# Side-chain preferences of a minibinder against an ATP synthase alpha subunit domain

The target is an ATP synthase alpha subunit C-terminal domain-containing protein.

Target sequence: MKKIAGPVKLELAQYREMAAFAQFASDLDASTKQLLNRGARLVEILKQGQYSPLTVSEQVVSIYAGVRGYLDKIAVNDVVRFETEVLNEIRSSHGDLLDAIANEKELSKENDDKLKSILDNIVEKFTSN

Starting binder sequence: SRERREKEKEMEERILDEVEEIAKKIKEALEKEKLSGPPPRLIRKLERLFDQRREQTYRIFNQ

Predicted structure:
Amino acid sequence: MKKIAGPVKLELAQYREMAAFAQFASDLDASTKQLLNRGARLVEILKQGQYSPLTVSEQVVSIYAGVRGYLDKIAVNDVVRFETEVLNEIRSSHGDLLDAIANEKELSKENDDKLKSILDNIVEKFTSN
Amino acid sequence: SRERREKEKEMEERILDEVEEIAKKIKEALEKEKLSGPPPRLIRKLERLFDQRREQTYRIFNQ
């Protein structure tokens, strides 16, 4: 039997809670299950910010991906890796978008549309392998 | 600058408000299903984590 990736400190208890949560959610209607699955992925995004300093604009991008459903097709265990790929792509190829987000009180329609397009592309690449 | 930090604070608060709305929707959906168990712990964890993010922003803004 292949070894499951080991827990770090308190992560075993958190992993078991997520497994019980996923089993519980399978008994619910589709819309409730979708909300719970999105909530579980948001937990992973918000935990990541505790351990890795991000700029405000980078945090906005990460949270945006979670609240707008771009993580819905991503396995919970892959969320951190996905977030890393999103931020790497945006830092390397879309630095102007990060600057724009840092200088806005709210996300403009134009920058919202850019972010949607970028995230759609990354989700497709991430889920096609 | 102070103006940029204020914009960043407002931007982050707006996106965290969307997290809070999701937590509210989860609470409402569970109440309609009349269920208890693991999901209330998820809600509390979400609320704790986004409160921590708001508090971090507040400290940065007021330093």

All structures and binding outcomes described here are computed predictions, with no experimental measurement behind them.

## 1. Ile26Met

Ile26, in the binder's first helix, rests against target Leu35 and is changed to methionine. The modelled interface improves. Met26 retains Leu35 and also reaches Leu36 and Gly39 of the same target helix, although binder Arg53 loses some contact elsewhere. The longer, unbranched side chain probably fills space beside the glycine that isoleucine cannot reach. This variant becomes the parent sequence, the basis for the next comparison.

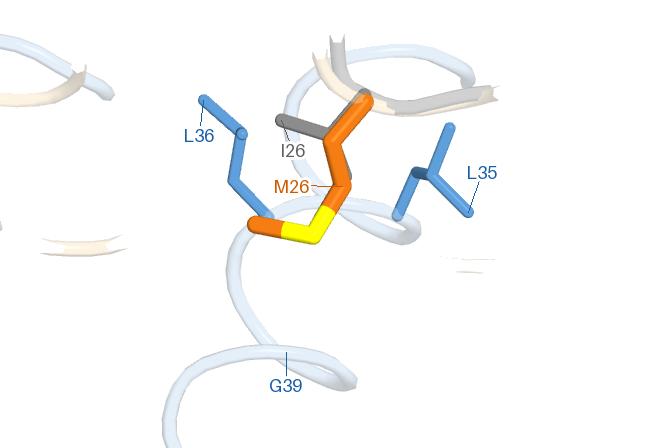
Ile26Met beside target Leu35, Leu36 and Gly39, with the old side chain gray, the new one orange and target residues blue. Each close-up shows one of several predicted models, with close polar atoms joined by dashes; the text counts only contacts that most of the models share.

## 2. Phe50Leu

In the binder's second helix, leucine replaces Phe50, which only grazes target Leu46. Computed binding goes up, and the edit is carried forward. Leu50 makes equally marginal contact with that residue, so the contacts do not explain the gain. A smaller hydrophobic side chain may fit better within the binder itself.

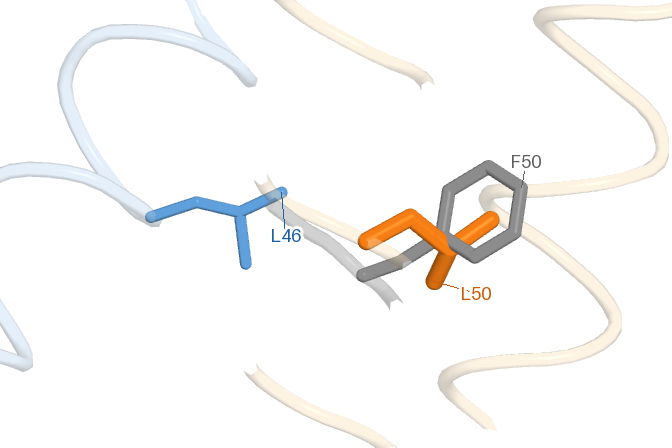
Phe50Leu shown with target Leu46.

## 3. Lys7Arg and Gln52Glu

This variant pairs Lys7Arg in the first helix with Gln52Glu in the second. Lys7 lies along target Asn103, Glu104 and Lys105, whereas Gln52 has no consistent partner. The pair is predicted to be tolerated, without benefit, and is not kept. Arg7 adds a hydrogen bond to the target Asn103 backbone, and Glu52 forms one with target Gln50. Contacts lost by binder Glu12 and Leu30 may offset these additions.

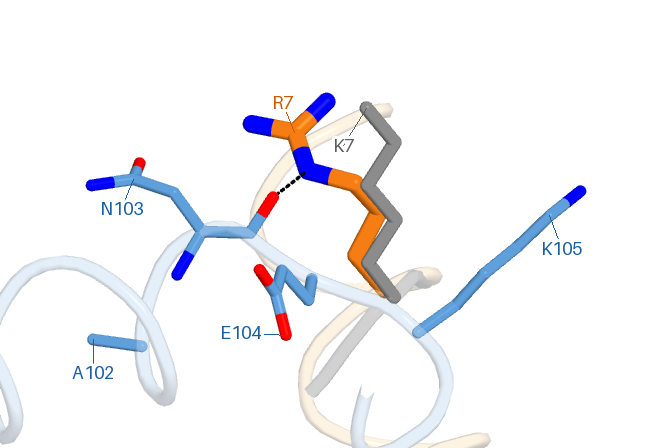
Lys7Arg alongside target Ala102, Asn103, Glu104 and Lys105.

## 4. Glu8Phe and Lys45Ala

Glu8, a first-helix residue touching target Val56 and Ala102, becomes phenylalanine. Lys45, which extends from the second helix to target Val43 near the like-charged target Lys47, becomes alanine. Computed binding stays about level, and the parent sequence is retained. Phe8 meets the same partners as glutamate, while Ala45 hardly reaches Val43. Any relief of charge repulsion may be cancelled by lost packing.

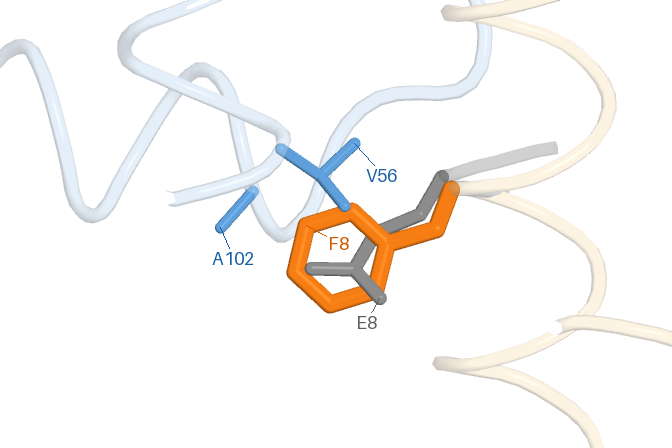
Glu8Phe with target Val56 and Ala102.

## 5. Lys25Arg

Lys25 of the first helix leans on target Leu35 and is exchanged for arginine. The modelled interaction is essentially unchanged, so lysine stays. Arg25 touches the same leucine without adding a polar bond, which suggests that the aliphatic stem of either residue suffices.

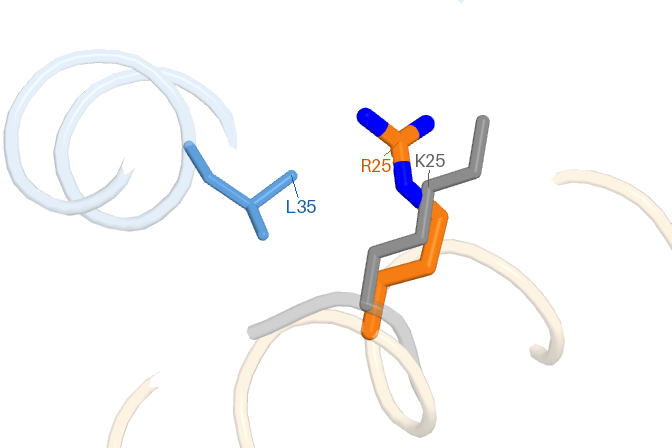
Lys25Arg next to target Leu35.

## 6. Arg14Ile and Glu18Arg

The edits Arg14Ile and Glu18Arg both fall in the first helix. Arg14 forms a salt bridge with target Glu106 and a hydrogen bond to the target Lys105 backbone; Glu18 touches target Val67 and pairs with target Arg68. The modelled interface deteriorates, and both edits are discarded. Ile14 merely brushes Lys105, while Arg18 keeps Val67 but brings a positive charge close to Arg68. Lost salt bridges and new repulsion are plausible causes, though this variant cannot separate them.

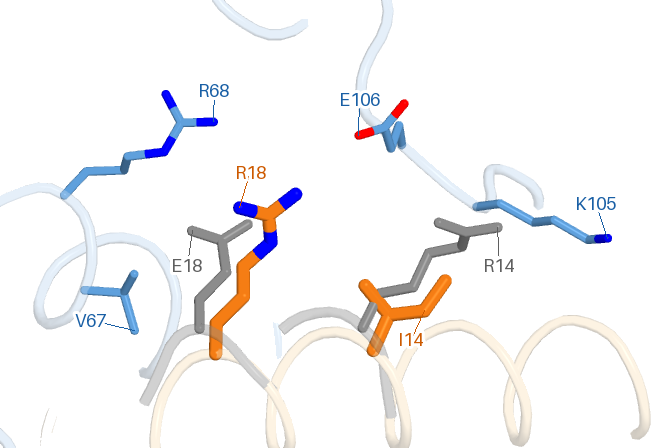
Arg14Ile and Glu18Arg with target Val67, Arg68, Lys105 and Glu106.

## 7. Leu50Asp and Phe61Leu

In the second helix, aspartate replaces Leu50, which lightly contacts target Leu46, and leucine replaces Phe61, which sits against target Val56. Computed binding goes down sharply. Neither new residue holds a steady contact with the target, and the binder shifts, its first helix now meeting target Met1 and Tyr15. A charge at a hydrophobic position could disturb helix packing, and losing the aromatic ring could loosen the binder's end. Neither edit is carried forward.

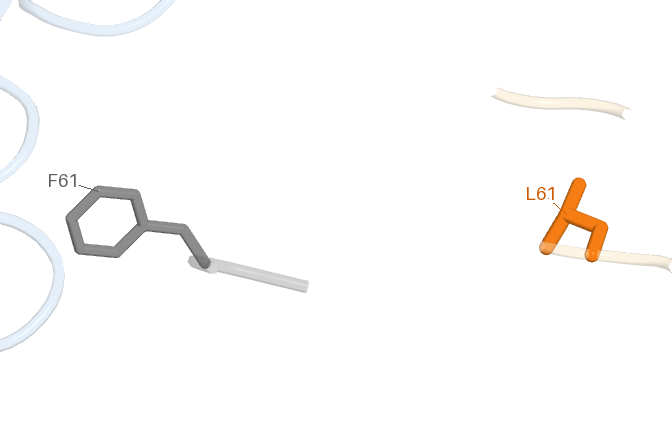
Phe61Leu, with the old binder superimposed on the new pose and no target residue near enough to draw.

## 8. Arg14Tyr

Binder Arg14, the partner of target Glu106 and the Lys105 backbone, is changed alone to tyrosine. The edit is predicted to be tolerated but brings no advantage, so arginine remains. Tyr14 gives up the salt bridge and hydrogen bond and lies against target Glu106 and Leu107. Ring packing apparently compensates, indicating that a positive charge here is dispensable.

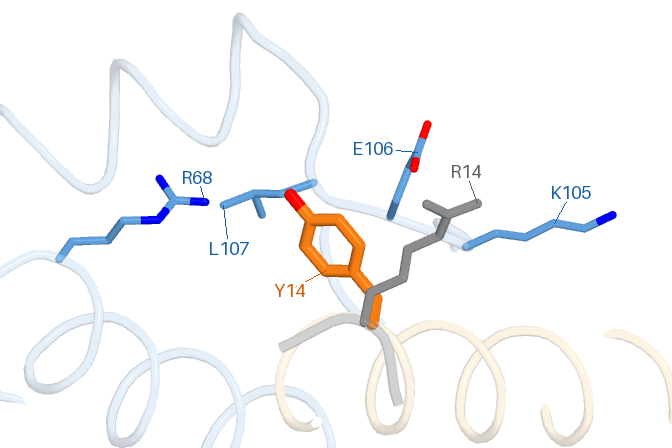
Arg14Tyr among target Arg68, Lys105, Glu106 and Leu107.

## 9. Glu12Met and Leu30Ile

Glu12Met and Leu30Ile alter opposite ends of the first helix. In the parent sequence, Glu12 contacts target Val56 and Leu30 contacts target Phe24. The modelled interaction gets stronger, and both edits are adopted. Met12 spans target Val56 and Gln59, whereas Ile30 leaves Phe24 and only skims target Leu36. Placing a flexible hydrophobic chain rather than a carboxylate beside a valine is a plausible benefit, but neither edit is tested alone.

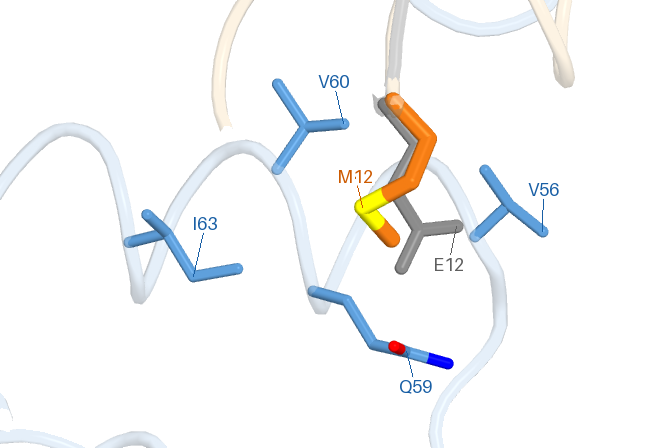
Glu12Met facing target Val56, Gln59, Val60 and Ile63.

## 10. Arg14Lys and Pro39Ala

Lysine replaces binder Arg14, which bonds to target Glu106 and the Lys105 backbone, and alanine replaces Pro39, which meets target Leu36 from the start of the second helix. The modelled interface neither improves nor deteriorates. Lys14 preserves the salt bridge without the backbone hydrogen bond, and Ala39 touches target Phe24 as well as Leu36. Each substitute seems to cover much of the original role, and the parent sequence stands.

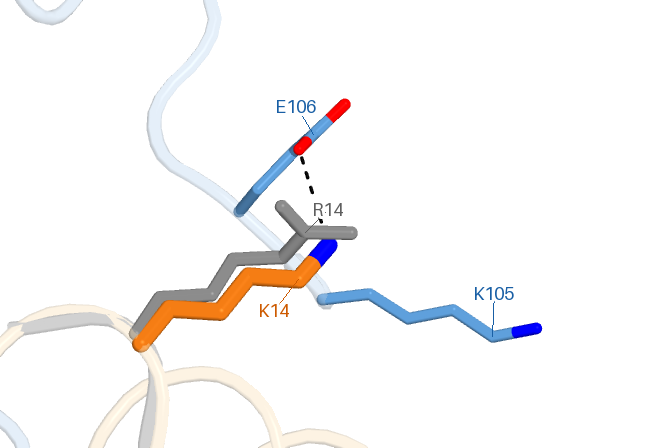
Arg14Lys beside target Lys105 and Glu106.

## 11. Glu8Leu

Binder Glu8, still against target Val56 and Ala102, is changed to leucine. There is little change in computed binding, and the edit is set aside. Leu8 keeps those partners, while binder Arg4 gains a hydrogen bond to target Asn103 and binder Met12 reaches target Val60. Glutamate's methylene groups may already supply the packing that is useful here.

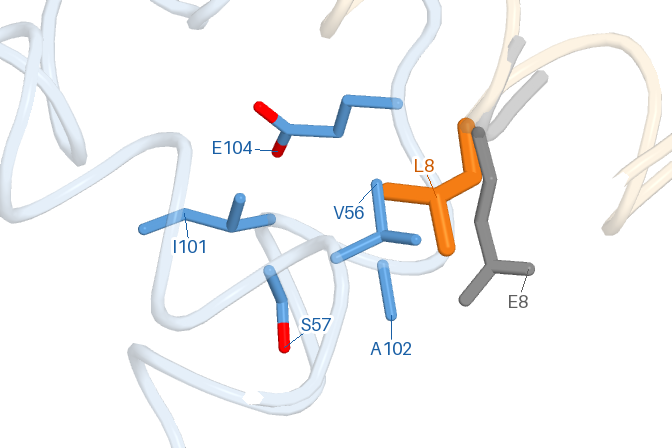
Glu8Leu with target Val56, Ser57, Ile101, Ala102 and Glu104.

## 12. Arg14Lys

Arg14Lys now appears alone, at the binder position that engages target Glu106 and the Lys105 backbone. The modelled interaction holds steady. Lysine again keeps the salt bridge and forfeits the hydrogen bond, implying that the latter contributes little. The parent sequence retains Arg14.

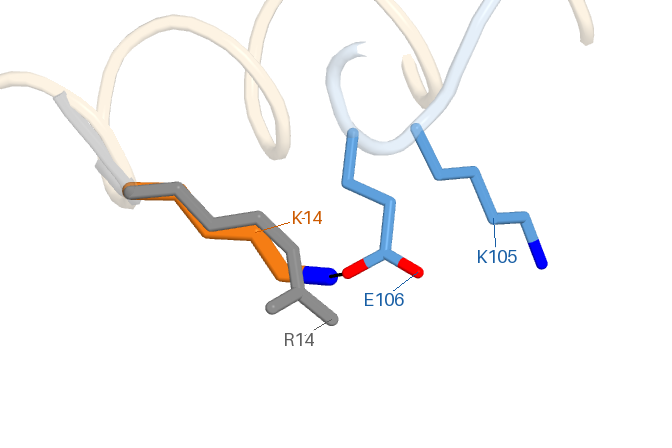
The single edit Arg14Lys with target Lys105 and Glu106.

## 13. Glu8Phe

Phenylalanine replaces binder Glu8 beside target Val56 and Ala102, this time without a second edit. The change is predicted to be neutral and is not adopted. The ring extends to target Ser57 and Ile101, and contact with target Asn103 passes from binder Lys7 to Arg4. Together with Glu8Leu, this suggests that extra hydrophobic surface earns little at this position.

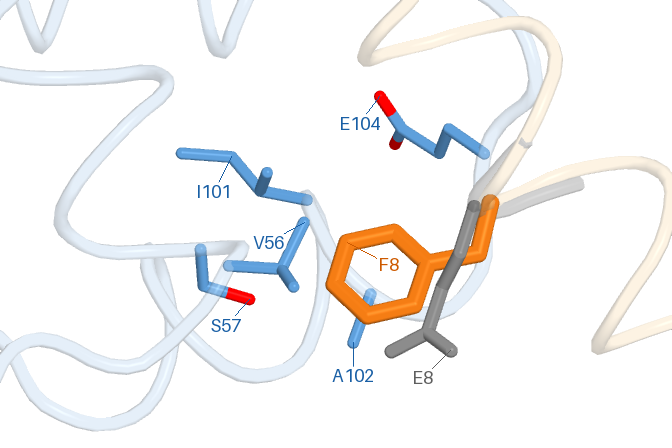
Glu8Phe among target Val56, Ser57, Ile101, Ala102 and Glu104.

## 14. Pro39Trp

Binder Pro39, whose partner is target Leu36, is replaced by tryptophan. Computed binding remains much the same, and proline is kept. The indole spreads over target Phe21, Phe24, Ala25, Leu28 and Leu36, and binder Pro38 also gains Phe24. This broader contact does not explain the flat result; with alanine tolerated too, the position appears permissive.

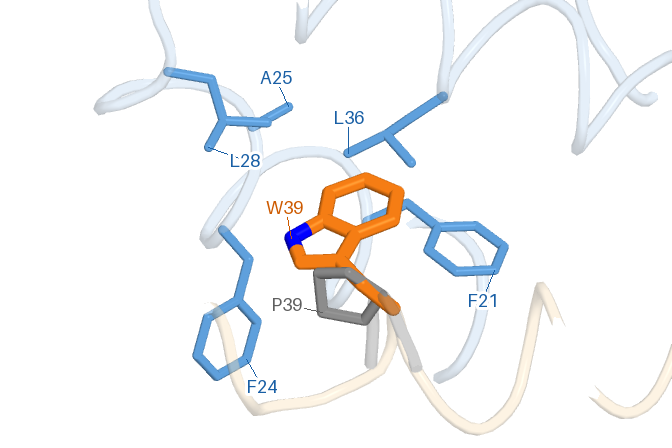
Pro39Trp with target Phe21, Phe24, Ala25, Leu28 and Leu36.

## 15. Leu42Lys and Leu46Phe

Leu42Lys and Leu46Phe affect successive turns of the second helix. Binder Leu42 covers target Gly39 and Ala40, and binder Leu46 nestles against target Leu42 and Val43. The combination is predicted to be severely damaging and is rejected. Lys42 leaves its former partners and scarcely reaches target Phe21, while Phe46 keeps its own and adds Gly39. Binder Val19 also loses target Leu42. A charge probably suits this nonpolar patch poorly, and the ring may crowd its neighbours, but their separate effects are unknown.

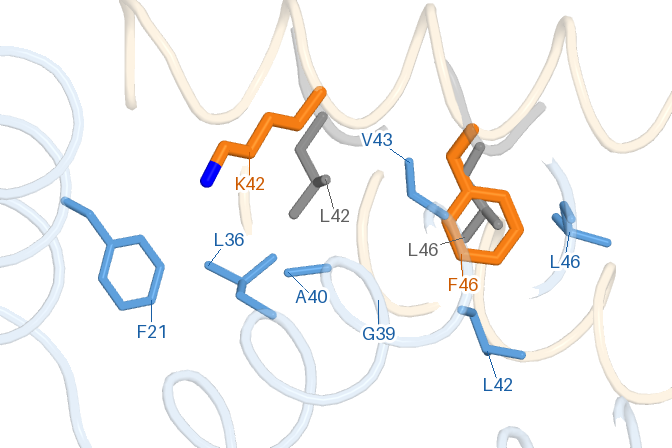
Binder edits Leu42Lys and Leu46Phe with target residues including Phe21, Gly39, Ala40, Leu42 and Val43.

## 16. Met26Tyr

Tyrosine takes the place of binder Met26, which bridges target Leu35, Leu36 and Gly39. The modelled interface is about as good as before, so methionine stays. Tyr26 covers the same residues, and binder Leu42 picks up target Val43. Reach across this patch, which isoleucine lacks, seems more important than the choice between a chain and a ring.

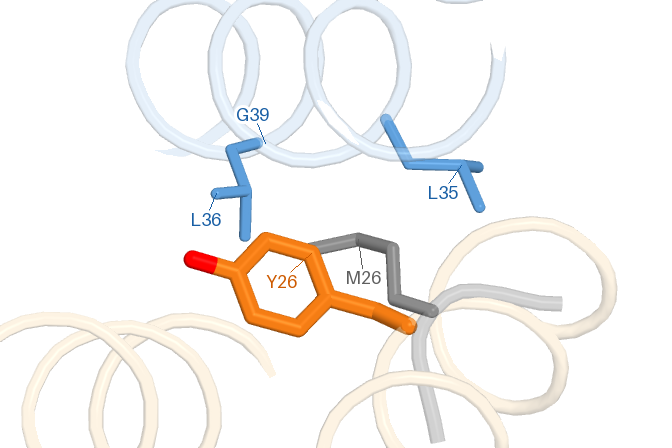
Met26Tyr against target Leu35, Leu36 and Gly39.

## 17. Lys7Asn

Binder Lys7, running beside target Asn103, Glu104 and Lys105, is shortened to asparagine. The modelled interaction gets neither stronger nor weaker, leaving the parent sequence in place. Asn7 keeps these neighbours and hydrogen-bonds to the Asn103 backbone, but binder Met11 loses its backbone hydrogen bond with target Lys105. As in the Arg7 variant, a local gain may be balanced by losses elsewhere.

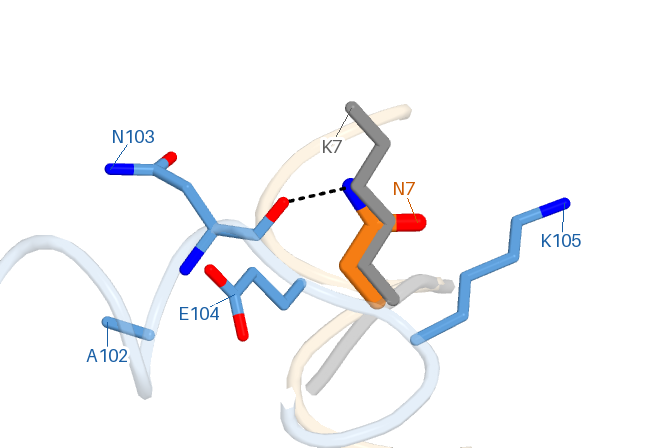
Lys7Asn beside target Ala102, Asn103, Glu104 and Lys105.

## 18. Glu10Trp

Glu10 in the first helix touches target Lys105 and is changed to tryptophan. The edit is predicted to be tolerated, with no net gain, and is not retained. Trp10 keeps that contact and hydrogen-bonds to the Lys105 backbone, while binder Met11 and Arg14 lose their own bonds to it. The edit seems to redistribute interactions around this target loop.

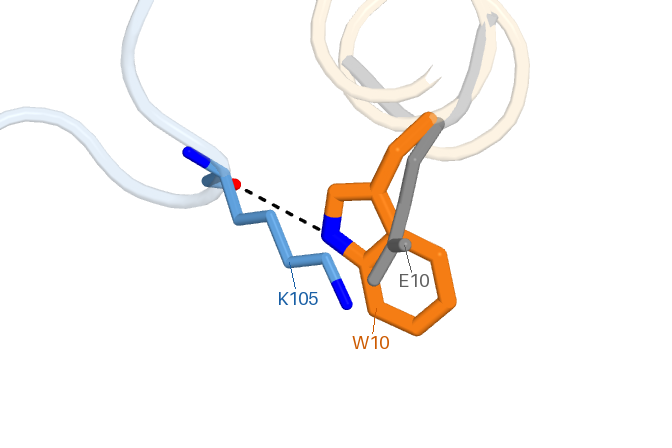
Glu10Trp shown with target Lys105.

## The best design and what the target favors

The best design is variant 9, which carries Glu12Met, Ile26Met, Leu30Ile and Phe50Leu. Its computed binding is far better than that of the starting sequence, and its interface is predicted with confidence.

Final binder sequence: SRERREKEKEMMERILDEVEEIAKKMKEAIEKEKLSGPPPRLIRKLERLLDQRREQTYRIFNQ

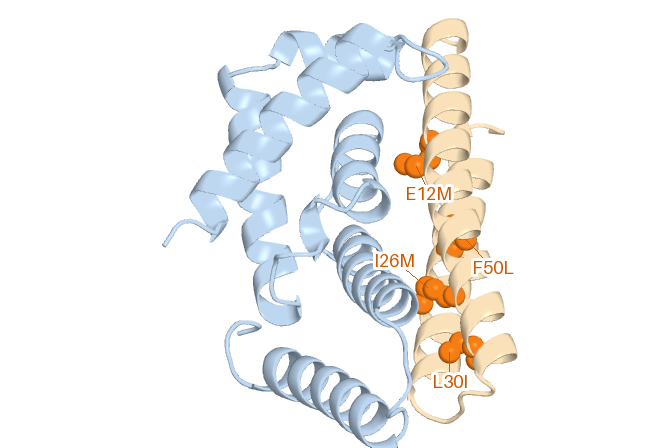
The whole final complex, with the target pale blue, the binder pale orange and side chains that differ from the start as orange spheres.

The predictions favor a continuous hydrophobic face on the binder. In the first helix, Met11 sits among target Val60, Ile101 and Leu107, Met12 covers target Val56, and Ile15, Val19 and Ile22 follow the surface around target Ile63, Val67 and Leu42. Position 26 benefits from a side chain long enough to reach target Leu36 and Gly39, such as methionine or tyrosine. In the second helix, binder Leu42, Leu46 and Leu49 line the target helix from Gly39 to Lys47, and binder Phe61 meets target Val56. Leucine is preferred to phenylalanine at position 50 despite little direct contact.

Polar interactions border this face in the model. Binder Glu18 complements target Arg68, and binder Arg53 hydrogen-bonds to target Gln59 and the target Leu46 backbone. Position 14 accepts arginine, lysine or tyrosine against target Glu106. The substitutions tried at binder positions 7, 8, 10, 25 and 39 bring no predicted gain, even when they add contacts.

The predictions most strongly disfavor Leu42Lys with Leu46Phe and Leu50Asp with Phe61Leu, each of which replaces a leucine with a charge while resizing another hydrophobic residue. They also disfavor reversing the charge at position 18 while removing it at position 14. Because these edits occur in pairs, the cautious course is to preserve both the hydrophobic packing and the complementary charges beside it.